# A helical minibinder against a DUF1499 domain-containing protein

The target was a DUF1499 domain-containing protein from a Gemmatimonadota bacterium, and the sequence used may represent a single domain of it.

Target sequence: MTIRTALGLLAAVGAWGGVWFVAQSAPVPDGLGVVDGELAPCPGTPNCVRTEDGGHLVLRDNTEATWGRLVELVSSMPRTRIARETDRYIRAEARTAVFRFIDDLELLWLQDSGQVQVRSASRLGAGDLGVNARRLEQLRSLAREAGLTLPPD

Starting minibinder, 82 residues: MTEEEREENWEYFLEHMRELFRKNGFSESVLEKLRPELREAFDIAVDLVGDVTPADIGDIALFLFFFFLPDIIELSIEEALQ

Co-folded model of the target and the binder:
């Protein structure tokens, strides 16, 4: 093992420990949950996306069974755990593979319309190079492929 | 992971790595010199992670940035001395 490789490994392991500690220390942000029948608005940083009118998921069948299957689908996503659940709302925590950063994925079943509002946001930082937008698009694709939601118009 | 998905993830990884280089004042020419080594390490990392998500690409980029940091610094010094 060369000196540069040894130094690189030490740097990566040190960074891993430090970043991991910070990631595990991140508290649940204040702005999560349901306010006035909607998920909280994004705070203006690129590391938050929320579906808006016309962009919500549309359940194929507007039933508790279909909602339940969507919740199970979310919990089956890599390193994703349901942290809070009510009859019409979930908050899932998605952890990254190496540093264990936490992103919060929230779904709100708009039962009257058969739609699901989705919000995906990182706890730390401001920029994400599109990670949360990509998570939202992955959820749309998985839900459609599982036959739980209608395709986009 | 299909070969197409791997190439898409590689391009996204490079996007993350370019941002890391930019934020830390390292040149893209140094990144290009390390590109083959970065690709080899990237392929190993995605295979080890398995069910790779977009957020995992950012994690892998950050980890490999630190792993290659001594090489990045050495190449940056060499470039400045020319």
């Amino acid at each position: 093992m060369t000196i540069r490789t040894a130094l690189g490994l030490l740097a990566a392991v040190g960074a891993w420990g430090g970043v991991w500690f910070v990631a595990q220390s991140a508290p649940v942000p204040d702005g999560l949950g349901v306010v006035d029948g909607e998920l909280a608005p994004c705070p203006g940083t690129p590391n938050c996306v929320r579906t808006e009118d016309g962009g919500h998921l549309v359940l194929r069948d507007n039933t508790e069974a279909t909602w339940g299957r969507l919740v199970e689908l979310v919990s089956s996503m890599p390193r994703t755990r349901i942290a809070r659940e009510t009859d019409r709302y979930i908050r899932a925590e998605a952890r990254t593979a190496v540093f264990r950063f936490i992103d919060d994925l929230e779904l709100l079943w708009l039962q009257d319309s058969g739609q699901v509002q989705v919000r995906s946001a990182s706890r730390l930082g401001a920029g994400d190079l599109g990670v949360n937008a990509r998570r939202l698009e992955q959820l749309r694709s998985l839900a459609r492929e599982a036959g739980l939601t209608l395709p986009p118009d | 992971m299909t070969e197409e998905e791997r190439e898409e993830n590689w391009e996204y990884f490079l996007e993350h790595m370019r941002e890391l280089f930019r934020k830390n004042g390292f040149s893209e020419s140094v990144l290009e010199k390390l590109r083959p080594e970065l690709r080899e390490a990237f392929d190993i990392a995605v295979d080890l992670v398995g069910d790779v998500t977009p957020a995992d690409i950012g994690d892998i980029a950050l980890f490999l940035f630190f792993f290659f940091l001594p090489d990045i610094i050495e190449l940056s010094i060499e470039e400045a001395l020319q």

The site on the target had three main parts. A largely nonpolar helix near the N terminus presented Gly8, Leu9, Ala12, Ala15 and Trp16, with the charged Arg4 at one end. A segment from Thr96 to Phe99 offered both backbone groups and hydrophobic side chains, with Pro78 and Arg79 nearby. A further patch ran from the loop residue Leu129 into a helix bearing Val131 and Arg134.

The binder's third helix covered the first two parts, assisted by its second helix and the connecting loop, while its first helix met the Leu129 patch. All structures described here, and every gain, loss or lack of change, were estimated by computation rather than measured. Each design was made from and compared with the reference, meaning the best design up to that point, initially the starting sequence.

## The aromatic residues of the first and third helices

The first design combined Tyr12 to Trp with Phe63 to Ala, and it ranked lower than the reference. Tyr12, on the binder's first helix, had hydrogen-bonded to the backbone of target Leu129 and Val131 and rested against Leu129 and Arg134. Tryptophan kept only the Arg134 contact, and binder Glu19 also lost touch with Leu129.

On the third helix, Phe63 had reached target Ala12, Trp16, Val98 and Phe99, bridging two parts of the site. Alanine retained only Trp16 and Phe99, which binder Phe66 now touched as well. Removing the bridging ring was a plausible cause of the decline, although this design alone could not separate the mutations.

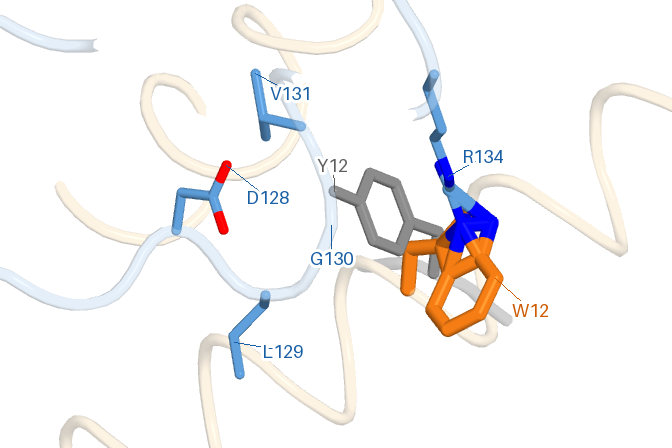
Binder Tyr12 to Trp beside target Leu129, Val131 and Arg134, with the old side chain in gray, the new one in orange and target residues in blue. Each close-up shows one of several predicted models, with close polar atoms joined by dashes; a bond that most other predictions lack is treated as absent in the text.

When Tyr12 to Trp was paired with Ala41 to Lys, predicted affinity was essentially unchanged. The tryptophan lay against target Leu129, Gly130 and Arg134 without the tyrosine's backbone hydrogen bonds, so its broader ring may have made up for them. Position 41, on the binder's second helix, had no persistent target contact with either side chain. By inference, Phe63 to Ala was the likelier source of the previous loss. Neither design was carried forward.

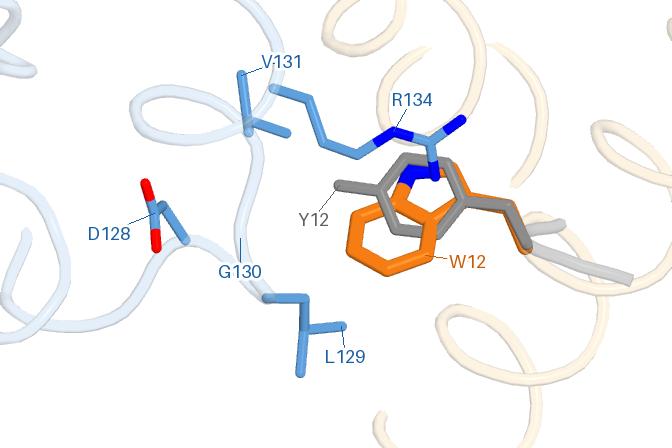
Binder Tyr12 to Trp with target Leu129, Gly130 and Arg134.

A design carrying Phe66 to Ala and Phe67 to Leu was expected to be a weaker binder. Both rings had projected from the third helix onto the target's N-terminal helix, Phe66 over Ala12 and Ala15, and Phe67 over Gly8, Leu9 and Ala12. The new alanine no longer reached Ala15, and the leucine lost Ala12. Glycine and alanine leave shallow hollows on a helix that a partner's large side chains can fill, and the smaller replacements probably filled them less well. The share of each mutation remained unknown.

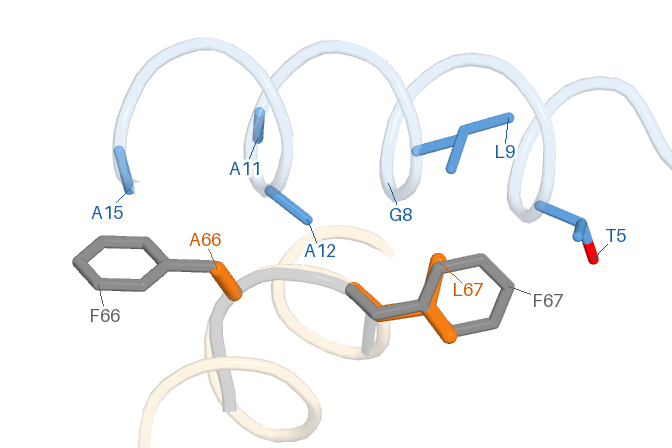
Binder Phe66 to Ala and Phe67 to Leu opposite target Gly8, Leu9, Ala12 and Ala15.

Phe67 to Tyr, made alone, ranked about level with the reference and was not retained. The tyrosine stayed against target Leu9 but gave up Gly8 and Ala12. An aromatic ring beside Leu9 therefore seemed sufficient at this position, even with an added hydroxyl.

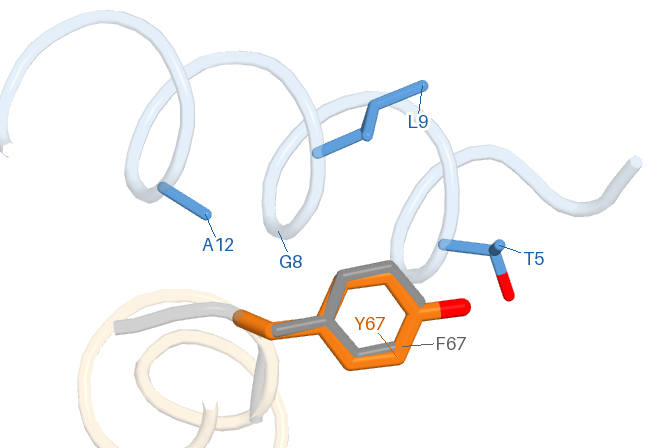
Binder Phe67 to Tyr near target Gly8, Leu9 and Ala12.

## The connecting loop and the far end of the third helix

Changing Asp51 to Asn made no appreciable difference to predicted affinity. In the loop before the binder's third helix, either residue leaned on target Pro78 and formed a backbone hydrogen bond to target Arg79. Neither interaction needs a negative side chain, which may explain why the similarly shaped amide served equally well. The reference kept its aspartate.

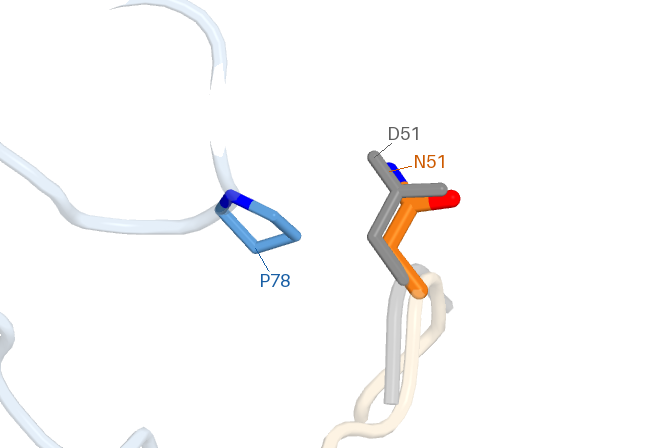
Binder Asp51 to Asn next to target Pro78.

The design with Pro70 to Met ranked alongside the reference and did not replace it. The proline, far along the third helix, had touched target Arg4, Leu7 and Gly8, whereas methionine found no lasting partner. The contacts did not explain why this loss went unpenalized, though they may have contributed little to begin with.

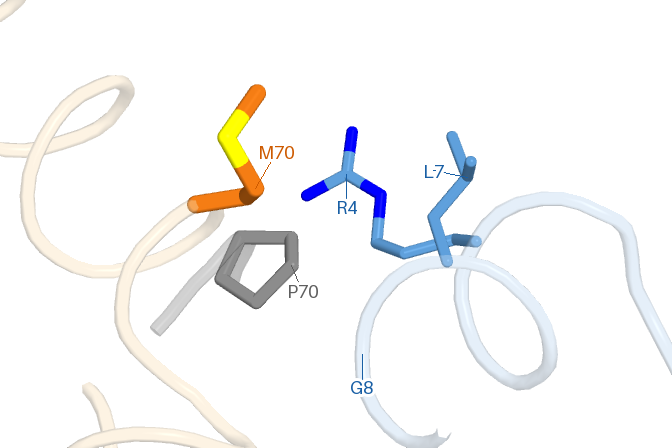
Binder Pro70 to Met with target Arg4, Leu7 and Gly8.

## Around the target's Thr96 to Phe99 segment and Arg134

With Phe63 to Pro, predicted affinity was far lower. The binder could not be placed reliably on the target, so there were no new contacts to interpret. The mutation removed the ring that had joined target Ala12 and Trp16 to Val98 and Phe99. Proline also lacks the amide hydrogen needed within a helix, and it may have distorted the binder's main contact surface.

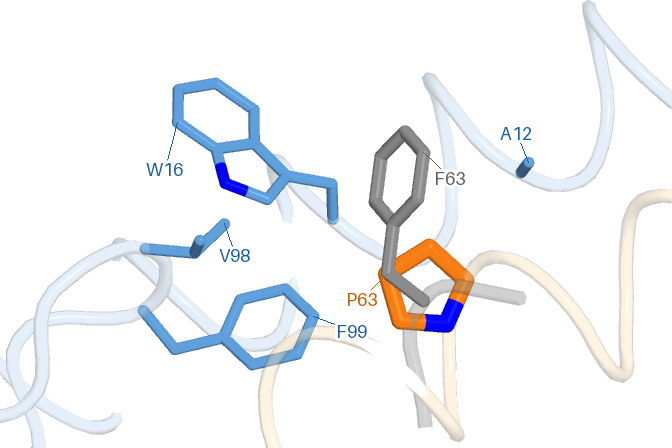
Binder Phe63 to Pro among target Ala12, Trp16, Val98 and Phe99.

Asp59 to Met together with Phe66 to Trp ranked far lower, and this design too lacked a dependable bound arrangement. In the reference, Asp59 on the third helix hydrogen-bonded to target Thr96 and to the backbone of Val98 and Phe99, while fitting closely against those residues. A carboxylate is well suited to gathering the backbone amides of a loop, a role methionine cannot reproduce. That loss was a likely cause, but crowding by the tryptophan near target Ala12 and Ala15 could not be excluded.

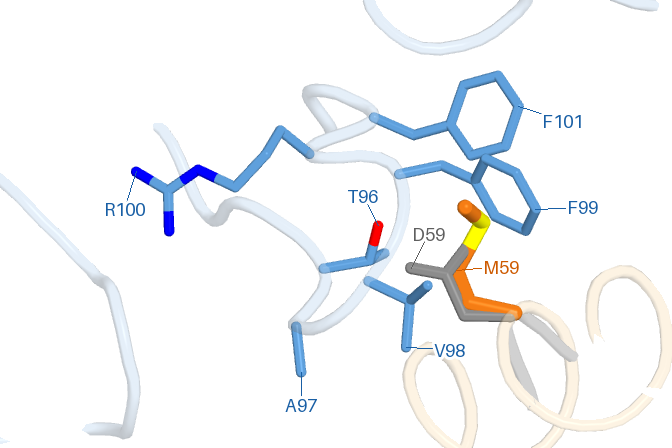
Binder Asp59 to Met, laid onto the reference pose, with target Thr96, Val98 and Phe99.

Val49 to Ile gave a design that was expected to be a stronger binder, and it became the reference. This residue on the second helix touched target Ala97 both before and after the mutation. Isoleucine keeps valine's branched, nonpolar character and adds a carbon, so it may have fitted more snugly against the small alanine or better supported the binder's own helices. No new target partner appeared to account for the gain.

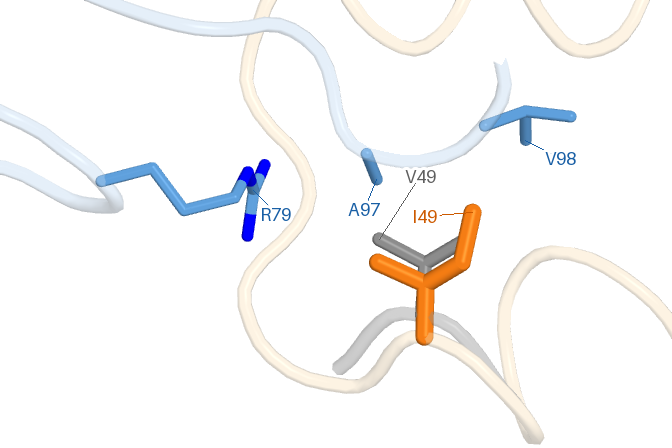
Binder Val49 to Ile near target Arg79, Ala97 and Val98.

Against this new reference, the combination of Pro54 to Glu and Leu62 to Ile ranked far lower. At the start of the third helix, glutamate preserved the proline's contact with target Arg134 and added a salt bridge to it. Isoleucine still met target Phe99, as leucine had, and the only contact lost was between binder Asp51 and target Pro78.

These changes hardly explained so large a fall. Proline may have set the geometry where the loop entered the helix, or the beta-branched isoleucine may have suited the helix less well than leucine. In either case, an added salt bridge did not guarantee a higher rank.

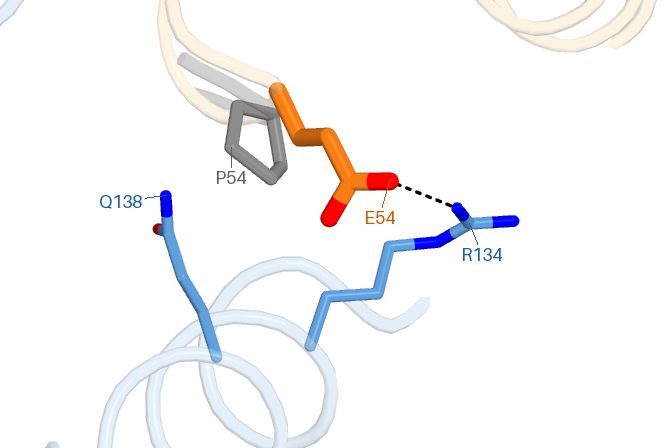
Binder Pro54 to Glu beside target Arg134 and Gln138.

A design joining Asp59 to Tyr with Phe67 to Gln was expected to be a much weaker binder, and no trustworthy complex emerged for it. Tyrosine put a bulky ring where the compact carboxylate had bonded to target Thr96, Val98 and Phe99. Glutamine replaced the ring facing the target's N-terminal helix with a polar group. Both designs lacking Asp59 had thus fallen steeply, which suggested an anchoring role, although each carried a second mutation.

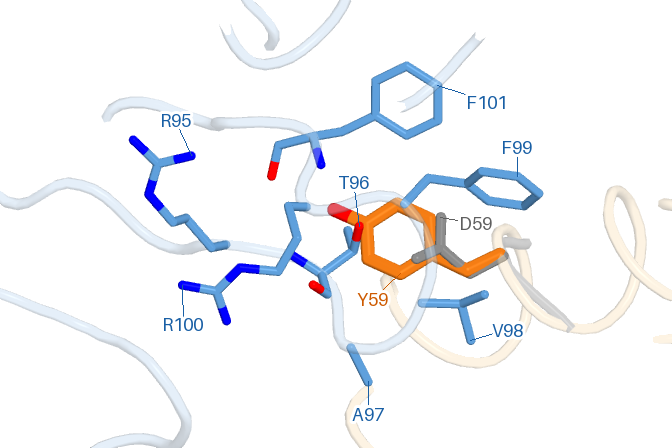
Binder Asp59 to Tyr, superimposed on the reference pose, with target Thr96, Ala97, Val98 and Phe99.

## The target's N-terminal helix and the binder's periphery

Predicted affinity was higher with Trp10 to Phe and Glu74 to Leu, and both mutations joined Ile49 in the reference. Position 10, on the binder's first helix, had no regular contact with the target in either form. On the third helix, Glu74 had formed a salt bridge with target Arg4, and leucine instead lay against that arginine.

Arginine has a hydrocarbon stem that can accept nonpolar contact, and exposed salt bridges often contribute little because water competes for both charges. Binder Asp71 also remained available to pair with Arg4. This made Leu74 a reasonable explanation, but an effect of Phe10 on the binder's own fold was also possible.

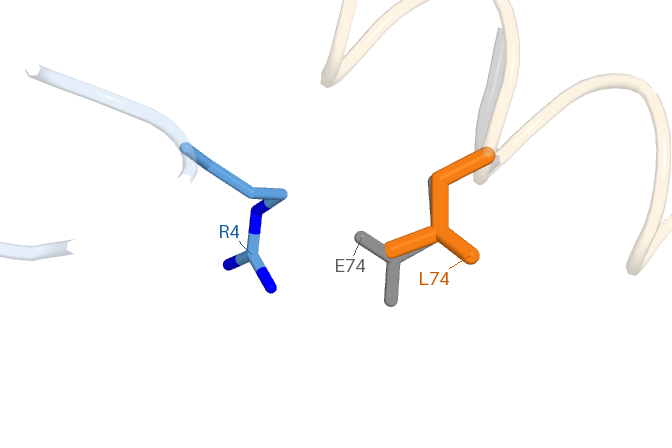
Binder Glu74 to Leu alongside target Arg4.

Phe67 to Tyr, introduced into the updated reference, left the ranking much as it was and was not adopted. Here the phenylalanine touched target Gly8 and Leu9, and tyrosine touched only Leu9. The two rings had now proved roughly interchangeable in two backgrounds.

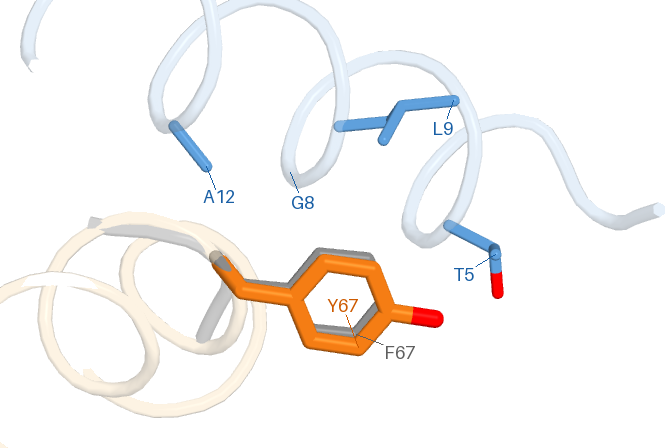
Binder Phe67 to Tyr facing target Thr5, Gly8, Leu9 and Ala12.

The design with Phe67 to Asn ranked lower. Asparagine exchanged the ring's contacts with target Gly8 and Leu9 for a hydrogen bond to the Leu9 backbone, and binder Pro70 gained a contact with target Arg4. These additions apparently did not repay the loss of a broad nonpolar surface, perhaps because an amide must shed water to bond in such a setting.

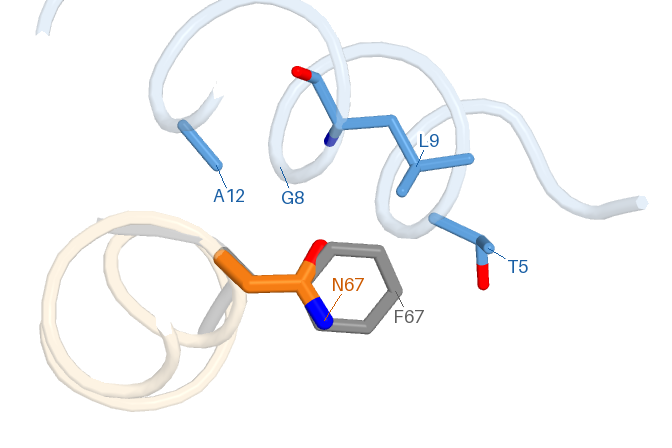
Binder Phe67 to Asn with target Gly8, Leu9 and Ala12.

Thr2 to Ser left predicted affinity about the same, and the threonine was kept. Neither side chain, in the loop at the binder's N terminus, engaged the target consistently. The result was in keeping with a conservative change away from the interface.

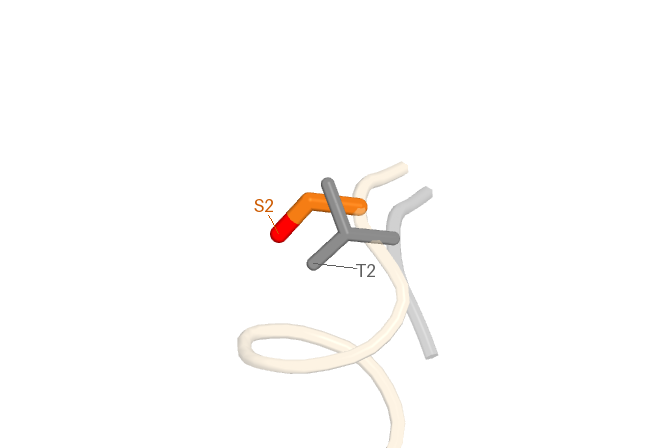
Binder Thr2 to Ser, with no target residue near enough to be drawn.

Changing Phe67 to Met was expected to give a weaker binder. Where the ring had rested on target Gly8 and Leu9, methionine only grazed Gly8, Leu9 and Ala12. Hydrophobic character alone therefore seemed insufficient. Together with the tyrosine and asparagine results, this suggested that the shallow surface favored a flat, rigid ring.

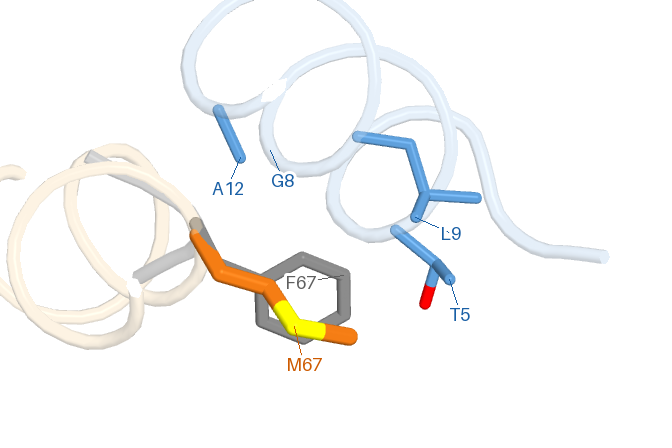
Binder Phe67 to Met opposite target Gly8, Leu9 and Ala12.

## The interface as a whole

The best design overall carried Trp10 to Phe, Val49 to Ile and Glu74 to Leu. It ranked far higher than the starting design, and its interface was predicted with confidence.

Final sequence: MTEEEREENFEYFLEHMRELFRKNGFSESVLEKLRPELREAFDIAVDLIGDVTPADIGDIALFLFFFFLPDIILLSIEEALQ

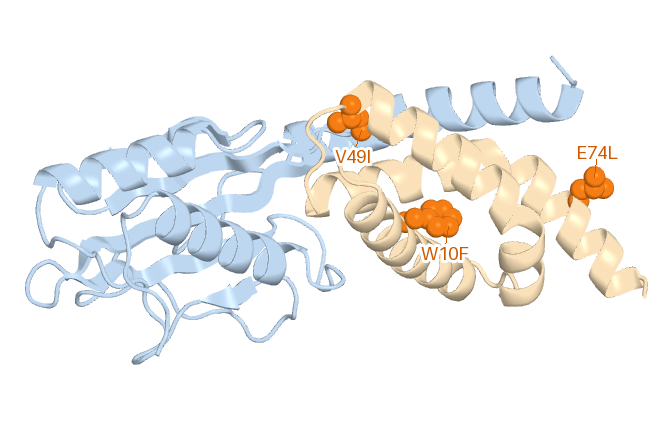
The final complex, with the target in pale blue, the binder in pale orange and side chains that differ from the start as orange spheres.

The predictions favored a binder whose third helix carried the interface. At its center were a small hydrogen-bond acceptor, Asp59, for the target's Thr96 to Phe99 segment, and a large ring, Phe63, spanning that segment and the N-terminal helix. Evidence for both came wholly or partly from paired mutations. Binder position 67 favored phenylalanine or tyrosine, and Phe66, Pro54 and Leu62 were best retained, although none was changed alone. Binder Asp56 and Asp71 formed salt bridges with target Arg79 and Arg4, respectively, but were never varied.

Around this center, the predictions favored isoleucine at binder position 49 against target Ala97, and leucine at position 74 against target Arg4 when accompanied by binder Phe10. Position 12 appeared to accept either tyrosine or tryptophan at the Leu129 patch, and positions 2, 41, 51 and 70 tolerated the replacements tried. The changes to avoid, on this evidence, were proline in the middle of the third helix, smaller or nonaromatic side chains on its aromatic face, bulky uncharged replacements for Asp59, and trading a well-seated ring for a hydrogen bond.